Biochemist: The target is a putative pterin-4-alpha-carbinolamine dehydratase.

Target sequence: MLCSCMGLAKLSDEQIQTALQDLEGWSVVDGKLHKEFQFSDFNEAFGFMARASMHIEKMNHHPEWFNVYNKLVVDLMTHDASGITENDTNLAKILNSL

Starting minibinder: MFEDLIDVLGFSESEEEMKEEFRKLMNKMYEEHKDLPDAESKKAMKEFGKKGLKEMNKLFEKKGAKELQKNFNRYMKIIFGLKW

Here is the predicted structure of the unmutated complex.
């Protein structure tokens, strides 16, 4: 109960805007955190996703993303909260650090 | 090629030959995929992921590498958004 409430609470618009100040390249699109990553080639994009997958698995929080060669489009939201939560902003921070 | 995936799969020191076979097969599959007319579409990337699961599982099953197979299936599903 307490764990899920703290990690899954829907953030207000003001809380999201505050979080975005530390999330370079991220924005809100259609109610989700959105970022497009650009890499030098497919190998770099795939490597990024492989490294990210360890964190995604550990968090048990999966992004909506798709890759086309050197481009990766990422959308983050929490279905159980019908919006953006700290799980989403935390994963966005991790993805920016990889 | 595919070195980050190889690292996260956790091949043991006794599995160096299998690691090289995995590397060669993944690279061959990618080379065959990139030349397809629609290789840059979201649908084509998902189909590449499905083919990768099928072909690499044949390798792991042939070698009896059940733990590597489990890890591979898990990460490929995450990477390509595949349902299981």
């Amino acid at each position: 109960m307490l764990c899920s409430c703290m990690g899954l609470a829907k953030l207000s618009d003001e809380q999201i805007q505050t979080a975005l100040q530390d999330l370079e390249g991220w924005s809100v699109v259609d109610g989700k955190l959105h970022k497009e990553f650009q890499f030098s080639d497919f190998n770099e994009a795939f490597g990024f996703m492989a490294r990210a997958s360890m964190h995604i698995e550990k968090m048990n929080h999966h992004p909506e993303w798709f890759n086309v060669y050197n481009k990766l489009v990422v959308d983050l939201m929490t279905h159980d909260a019908s919006g953006i939560t700290e799980n989403d902003t935390n994963l966005a921070k991790i993805l920016n650090s990889l | 090629m595919f070195e980050d995936l190889i690292d996260v799969l956790g091949f043991s020191e006794s599995e160096e030959e299998m690691k090289e076979e995995f590397r060669k097969l993944m690279n061959k599959m990618y080379e065959e995929h990139k030349d397809l007319p629609d290789a840059e579409s979201k649908k084509a990337m998902k189909e590449f992921g499905k083919k990768g699961l099928k072909e690499m599982n044949k390798l792991f099953e042939k070698k009896g590498a059940k733990e590597l197979q489990k890890n591979f299936n898990r990460y490929m599903k995450i990477i390509f958004g595949l349902k299981w």

Structural biologist: Every structure and binding outcome here is a prediction from a modeled interface, not a measurement.

Biochemist: The first round is Y75W. The binder's Tyr75, in helix 4, rests on the target's Ser53. Does tryptophan bring stronger predicted binding than the starting design has?

Structural biologist: No, predicted binding weakens greatly, and no reliable bound arrangement emerges. The larger double ring may not fit against the target's helix. The starting design remains the running best.

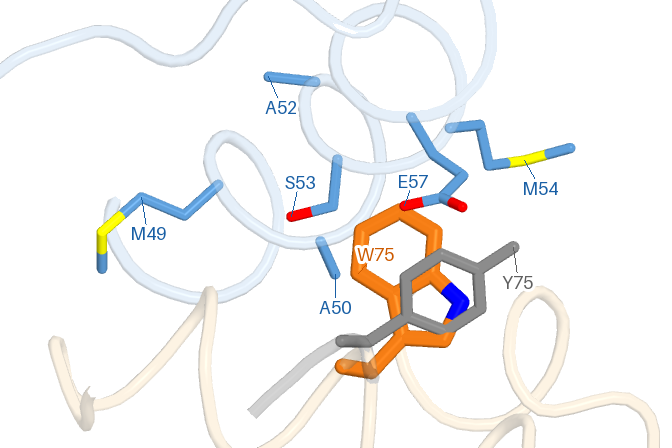
Y75W laid onto the earlier pose near target Ser53, Met54 and Glu57, with the old side chain gray, the new one orange and target residues blue. Dashes in these pictures mark polar contacts in a single prediction; the description keeps to bonds found in a majority of the models.

Biochemist: The binder's Ile79, also in helix 4, touches target Phe46 and makes a backbone hydrogen bond to Trp65. Gain, loss or no change from I79G?

Structural biologist: A large predicted loss, again without a trustworthy pose. Glycine removes the hydrophobic side chain and probably loosens the backbone that makes the hydrogen bond. Ile79 stays.

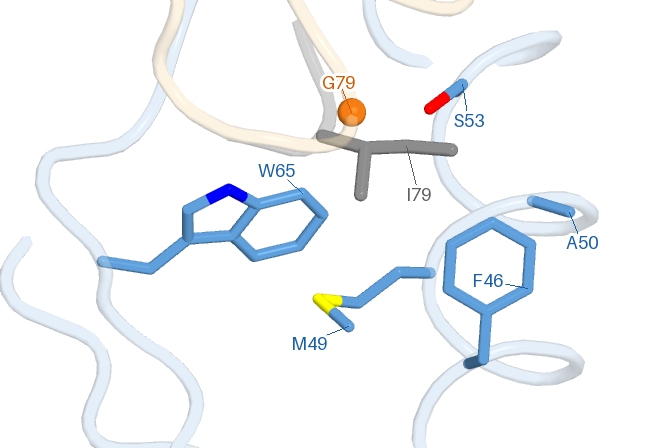
I79G laid onto the earlier pose, near target Phe46, Met49 and Trp65.

Biochemist: Binder Leu5, in helix 1, lies against target Phe46, while Pro37, in helix 2, has no steady contact. If I introduce L5F and P37V together, does predicted binding go down?

Structural biologist: No, it goes up, and both mutations enter the running best. The pose shifts, with Phe5 covering target Phe46 and Ala50, and Val37 reaching Tyr69. Both plausibly bury more hydrophobic surface, but this round cannot divide the credit.

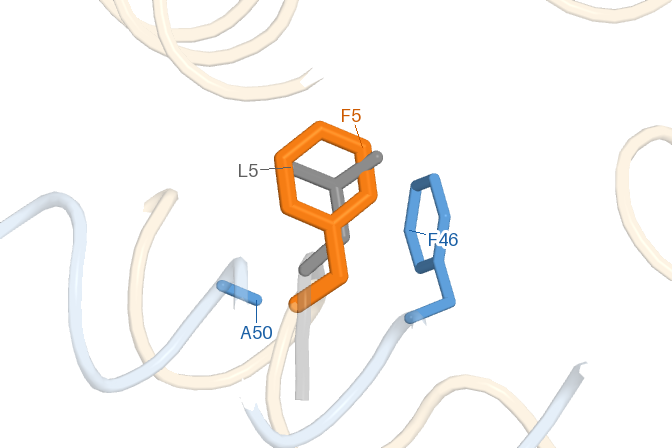
L5F beside target Phe46 and Ala50.

Biochemist: The binder's Lys42, in helix 3, leans on target Phe66. Does K42E bring stronger binding than that of the running best?

Structural biologist: Yes, stronger binding is predicted, so it is carried forward. Glu42 still touches Phe66, and the binder's Val37 now also meets the target's Phe42. No new salt bridge appears, so the charge reversal may act indirectly, by changing how the binder settles.

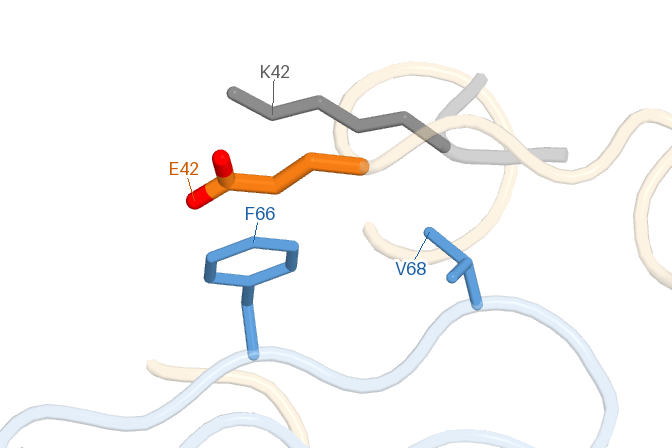
K42E beside target Phe66 and Val68.

Biochemist: Binder Asp4, in helix 1, contacts target Gly47 and forms a salt bridge with Arg51. Glu40, in a binder loop, just grazes target Val68 and Tyr69. Gain, loss or no change from D4W with E40W?

Structural biologist: A large predicted loss, with no dependable placement of the binder, so neither is kept. Tryptophan cannot make Asp4's salt bridge, and either bulky ring could crowd the interface. We can't tell which mutation is responsible.

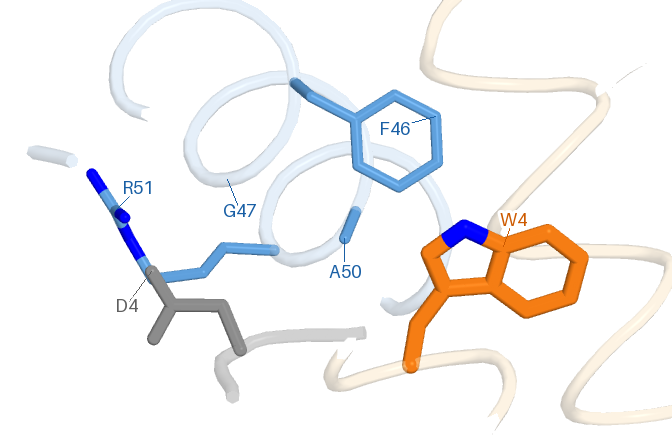
D4W laid onto the earlier pose, near target Gly47 and Arg51.

Biochemist: Ala65 sits in a binder loop, with no lasting target contact. If I introduce A65N, does predicted binding drop?

Structural biologist: No, it rises, and Asn65 joins the running best. It has no lasting target contact either, so the contacts don't explain the gain. Asparagine often suits turns and might help the loop's shape.

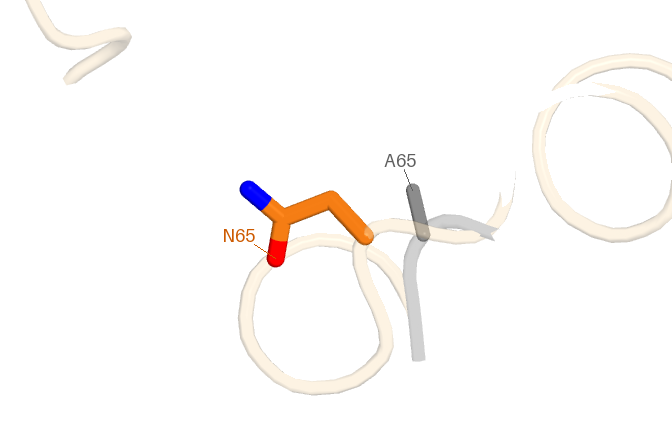
A65N, with no target residue close enough to be drawn.

Biochemist: Binder Tyr75 now lies across target Ser53 and Met54. Does Y75E strengthen predicted binding over the running best?

Structural biologist: No, it weakens, so tyrosine stays. Glu75 hydrogen-bonds to Ser53 but loses Met54. One polar contact apparently cannot replace the ring's packing, and the nearby target Glu57 may repel the new charge.

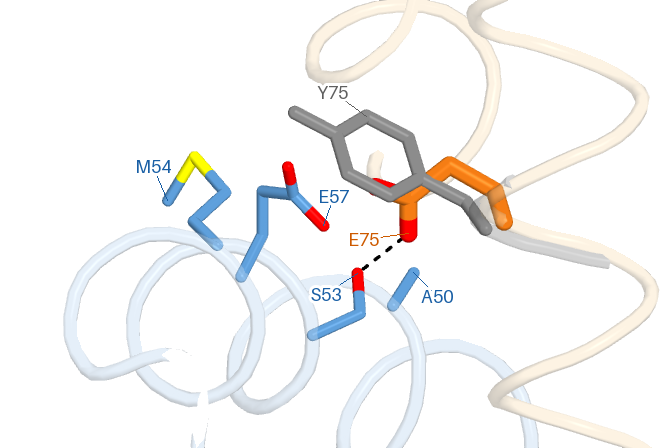
Y75E near target Ser53, Met54 and Glu57.

Biochemist: Binder Ile78, in helix 4, nestles against target Ser53, Ile56 and His62, and its backbone hydrogen-bonds to Trp65. Gain, loss or no change from I78G?

Structural biologist: A predicted loss, and it is set aside. Gly78 keeps the hydrogen bond but none of the packing, while binder Tyr75 trades Met54 for Glu57. The side chain seems to matter in its own right, by filling that space.

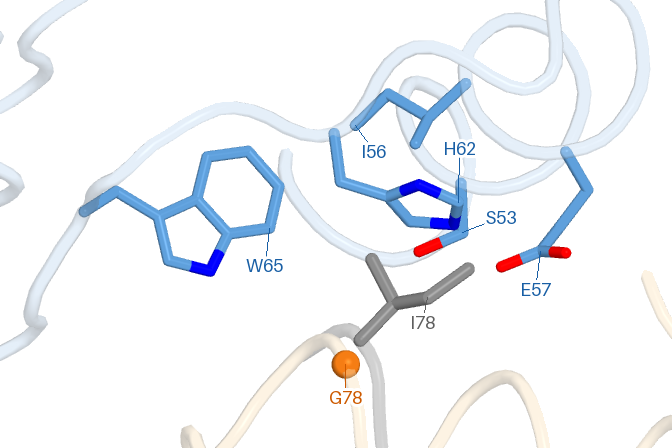
I78G near target Ser53, Ile56, His62 and Trp65.

Biochemist: Binder Glu42 rests against target Phe66. If I put the lysine back with E42K, does predicted binding go down?

Structural biologist: Yes, sharply, and the model finds no convincing pose, so Glu42 stays. The direction agrees with the earlier gain from K42E. The contacts don't explain the size, since earlier designs with Lys42 do dock.

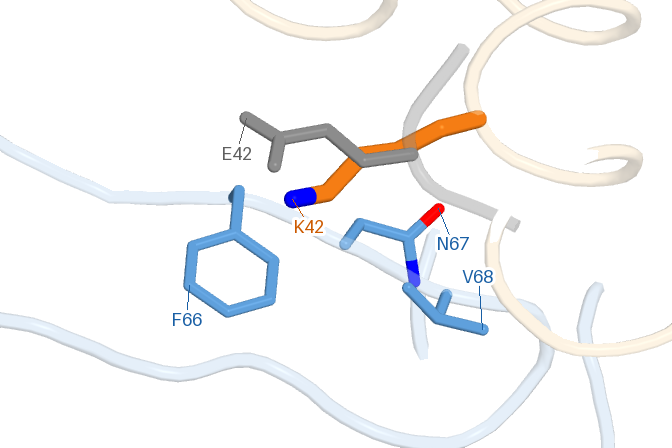
E42K laid onto the earlier pose, near target Phe66, Asn67 and Val68.

Biochemist: Binder Phe5 covers target Phe46 and Ala50, and Tyr75 covers Ser53 and Met54. Do F5L and Y75L together bring stronger binding than the running best has?

Structural biologist: No, weaker binding is predicted, and both rings stay. Leu5 keeps only Phe46, Leu75 keeps only Ser53, and binder Val8 loses Ala50. Leucine probably covers too little surface, though the two effects can't be separated here.

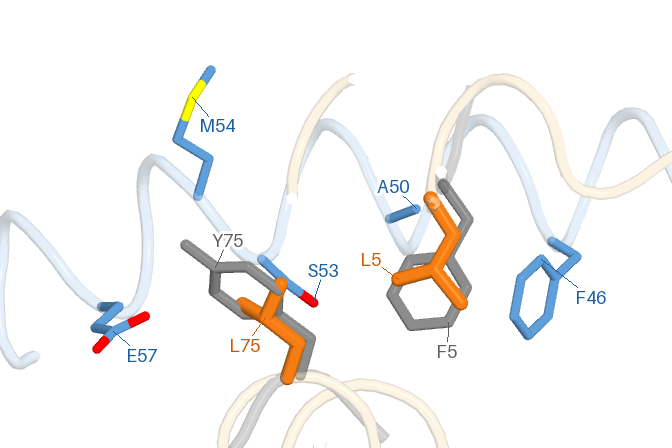
Y75L and F5L near target Phe46, Ala50, Ser53 and Met54.

Biochemist: Binder Val8, in helix 1, sits on target Ala50 and Met54. Gain, loss or no change from V8R?

Structural biologist: A large predicted loss, so valine stays. Arg8 still touches Met54 but exchanges Ala50 for the target's Arg51, and binder Ile78 loses His62. A long, positively charged side chain likely suits neither this hydrophobic patch nor a neighboring arginine.

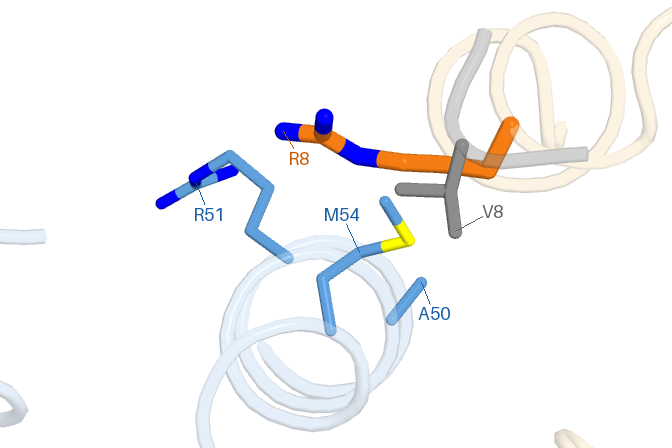
V8R near target Ala50, Arg51 and Met54.

Biochemist: Back to binder Phe5, on target Phe46 and Ala50. If I introduce F5V alone, does predicted binding go down?

Structural biologist: Yes, it drops, and Phe5 stays. Val5 touches Phe46 but not Ala50. Elsewhere, binder Met76 picks up Phe46 and binder Met45 loses Asn67. Like leucine, valine appears too small to span both target residues.

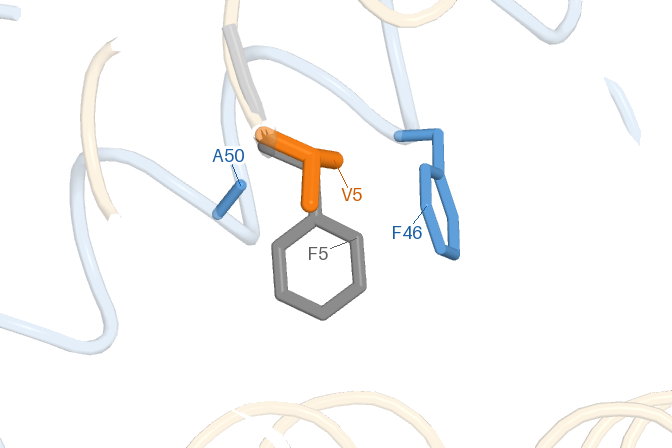
F5V beside target Phe46 and Ala50.

Biochemist: Phe2, in the binder's N-terminal loop, touches target Phe46 and makes a backbone hydrogen bond to Asn43. Does F2L improve predicted binding over the running best?

Structural biologist: No, it weakens, and the mutation is dropped. Leu2 holds no steady contact. Binder Met1 makes a backbone hydrogen bond with Asn43 instead, and Val8 loses Ala50. The aromatic ring probably anchors this end of the binder.

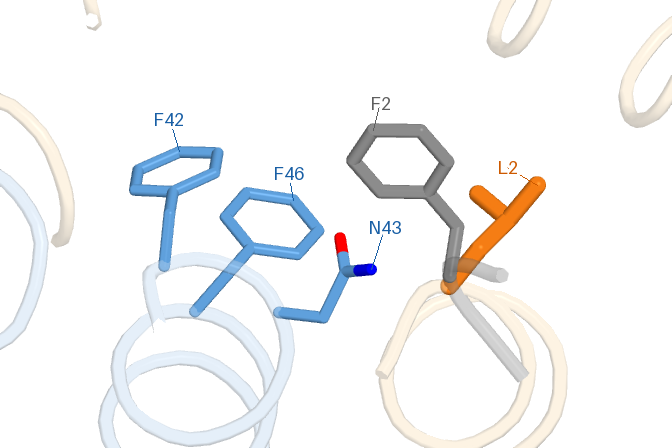
F2L near target Phe42, Asn43 and Phe46.

Biochemist: Binder Asp4 has its contact with target Gly47 and its salt bridge with Arg51. Gain, loss or no change from D4S?

Structural biologist: A predicted loss, so Asp4 stays. Ser4 still touches Gly47 and hydrogen-bonds to Arg51, but the salt bridge is gone. That suggests the negative charge contributes more than a neutral hydrogen bond can.

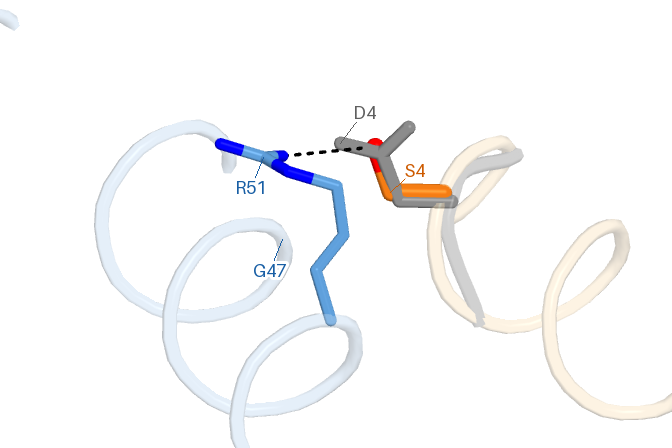
D4S beside target Gly47 and Arg51.

Biochemist: Binder Ile78 again fills the space by target Ser53, Ile56 and His62, with its backbone bound to Trp65. If I introduce I78A, does predicted binding fall?

Structural biologist: Yes, steeply, and isoleucine stays. Ala78 retains only the backbone hydrogen bond, and binder Tyr75 gains Glu57. As with glycine, lost packing is the likely cause, but the contacts don't explain why alanine costs more.

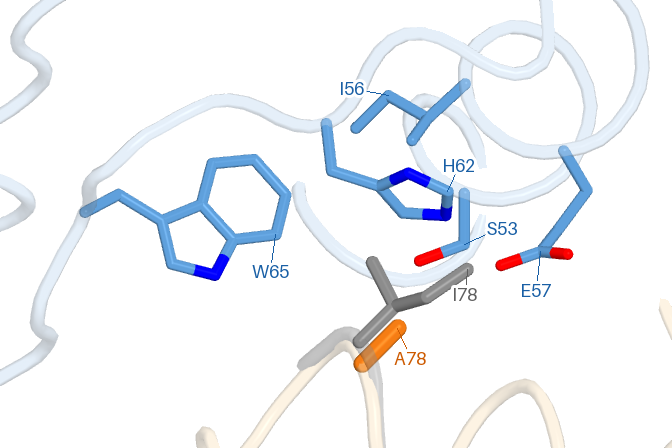
I78A near target Ser53, Ile56, His62 and Trp65.

Biochemist: Binder Phe80, in helix 4, presses on target Phe46. Does F80K bring stronger predicted binding than that of the running best?

Structural biologist: No, it is far weaker, with no credible bound pose, so Phe80 stays. Lysine would put a charge into the hydrophobic cluster around Phe46, which is probably costly.

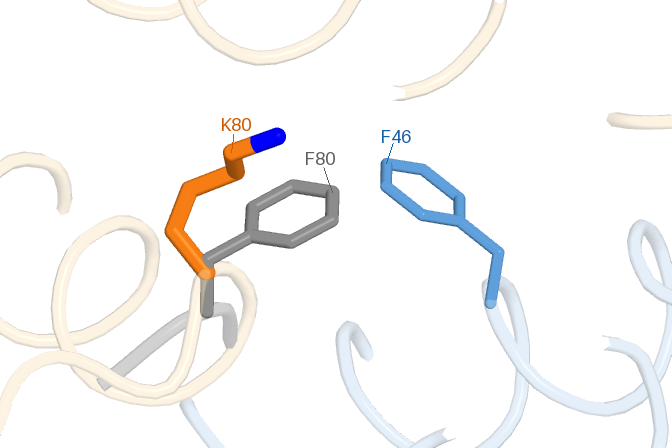
F80K laid onto the earlier pose, beside target Phe46.

Biochemist: Which design comes out best overall?

Structural biologist: The one carrying L5F, P37V, K42E and A65N. Its modeled interface is confident, and it is predicted to bind far better than the starting design.

Final sequence: MFEDFIDVLGFSESEEEMKEEFRKLMNKMYEEHKDLVDAESEKAMKEFGKKGLKEMNKLFEKKGNKELQKNFNRYMKIIFGLKW

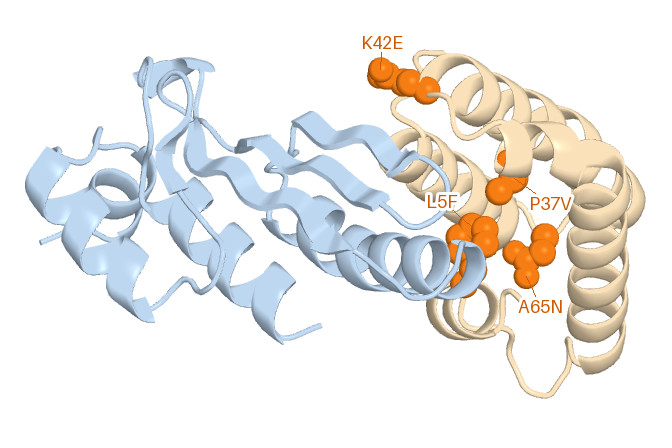
The whole final complex, target pale blue and binder pale orange, with side chains that differ from the start as orange spheres.

Biochemist: So what does this target want from a binder?

Structural biologist: The predictions favor hydrophobic coverage of its helical face. Target Phe46 is central, surrounded by the binder's Phe2, Phe5, Ile79 and Phe80, with aromatic rings preferred at 2 and 5. Compact Val8 suits target Ala50 and Met54, and Tyr75 suits Ser53 and Met54 better than tryptophan or glutamate does. Ile78 supplies the bulk needed by target Ser53, Ile56 and His62, and the backbone at binder positions 78 and 79 hydrogen-bonds to target Trp65.

For charge, they favor the binder's Asp4 opposite target Arg51, and glutamate over lysine at binder position 42. Binder Asn65 is favored for unclear reasons. Binder Val37 touches target Phe42 and Tyr69, and Arg74 pairs with target Glu57, but neither is tested alone.

What they disfavor is shrinking the hydrophobic anchors, placing positive charge at binder positions 8 or 80, and adding tryptophan at 75 or at 4 and 40 together.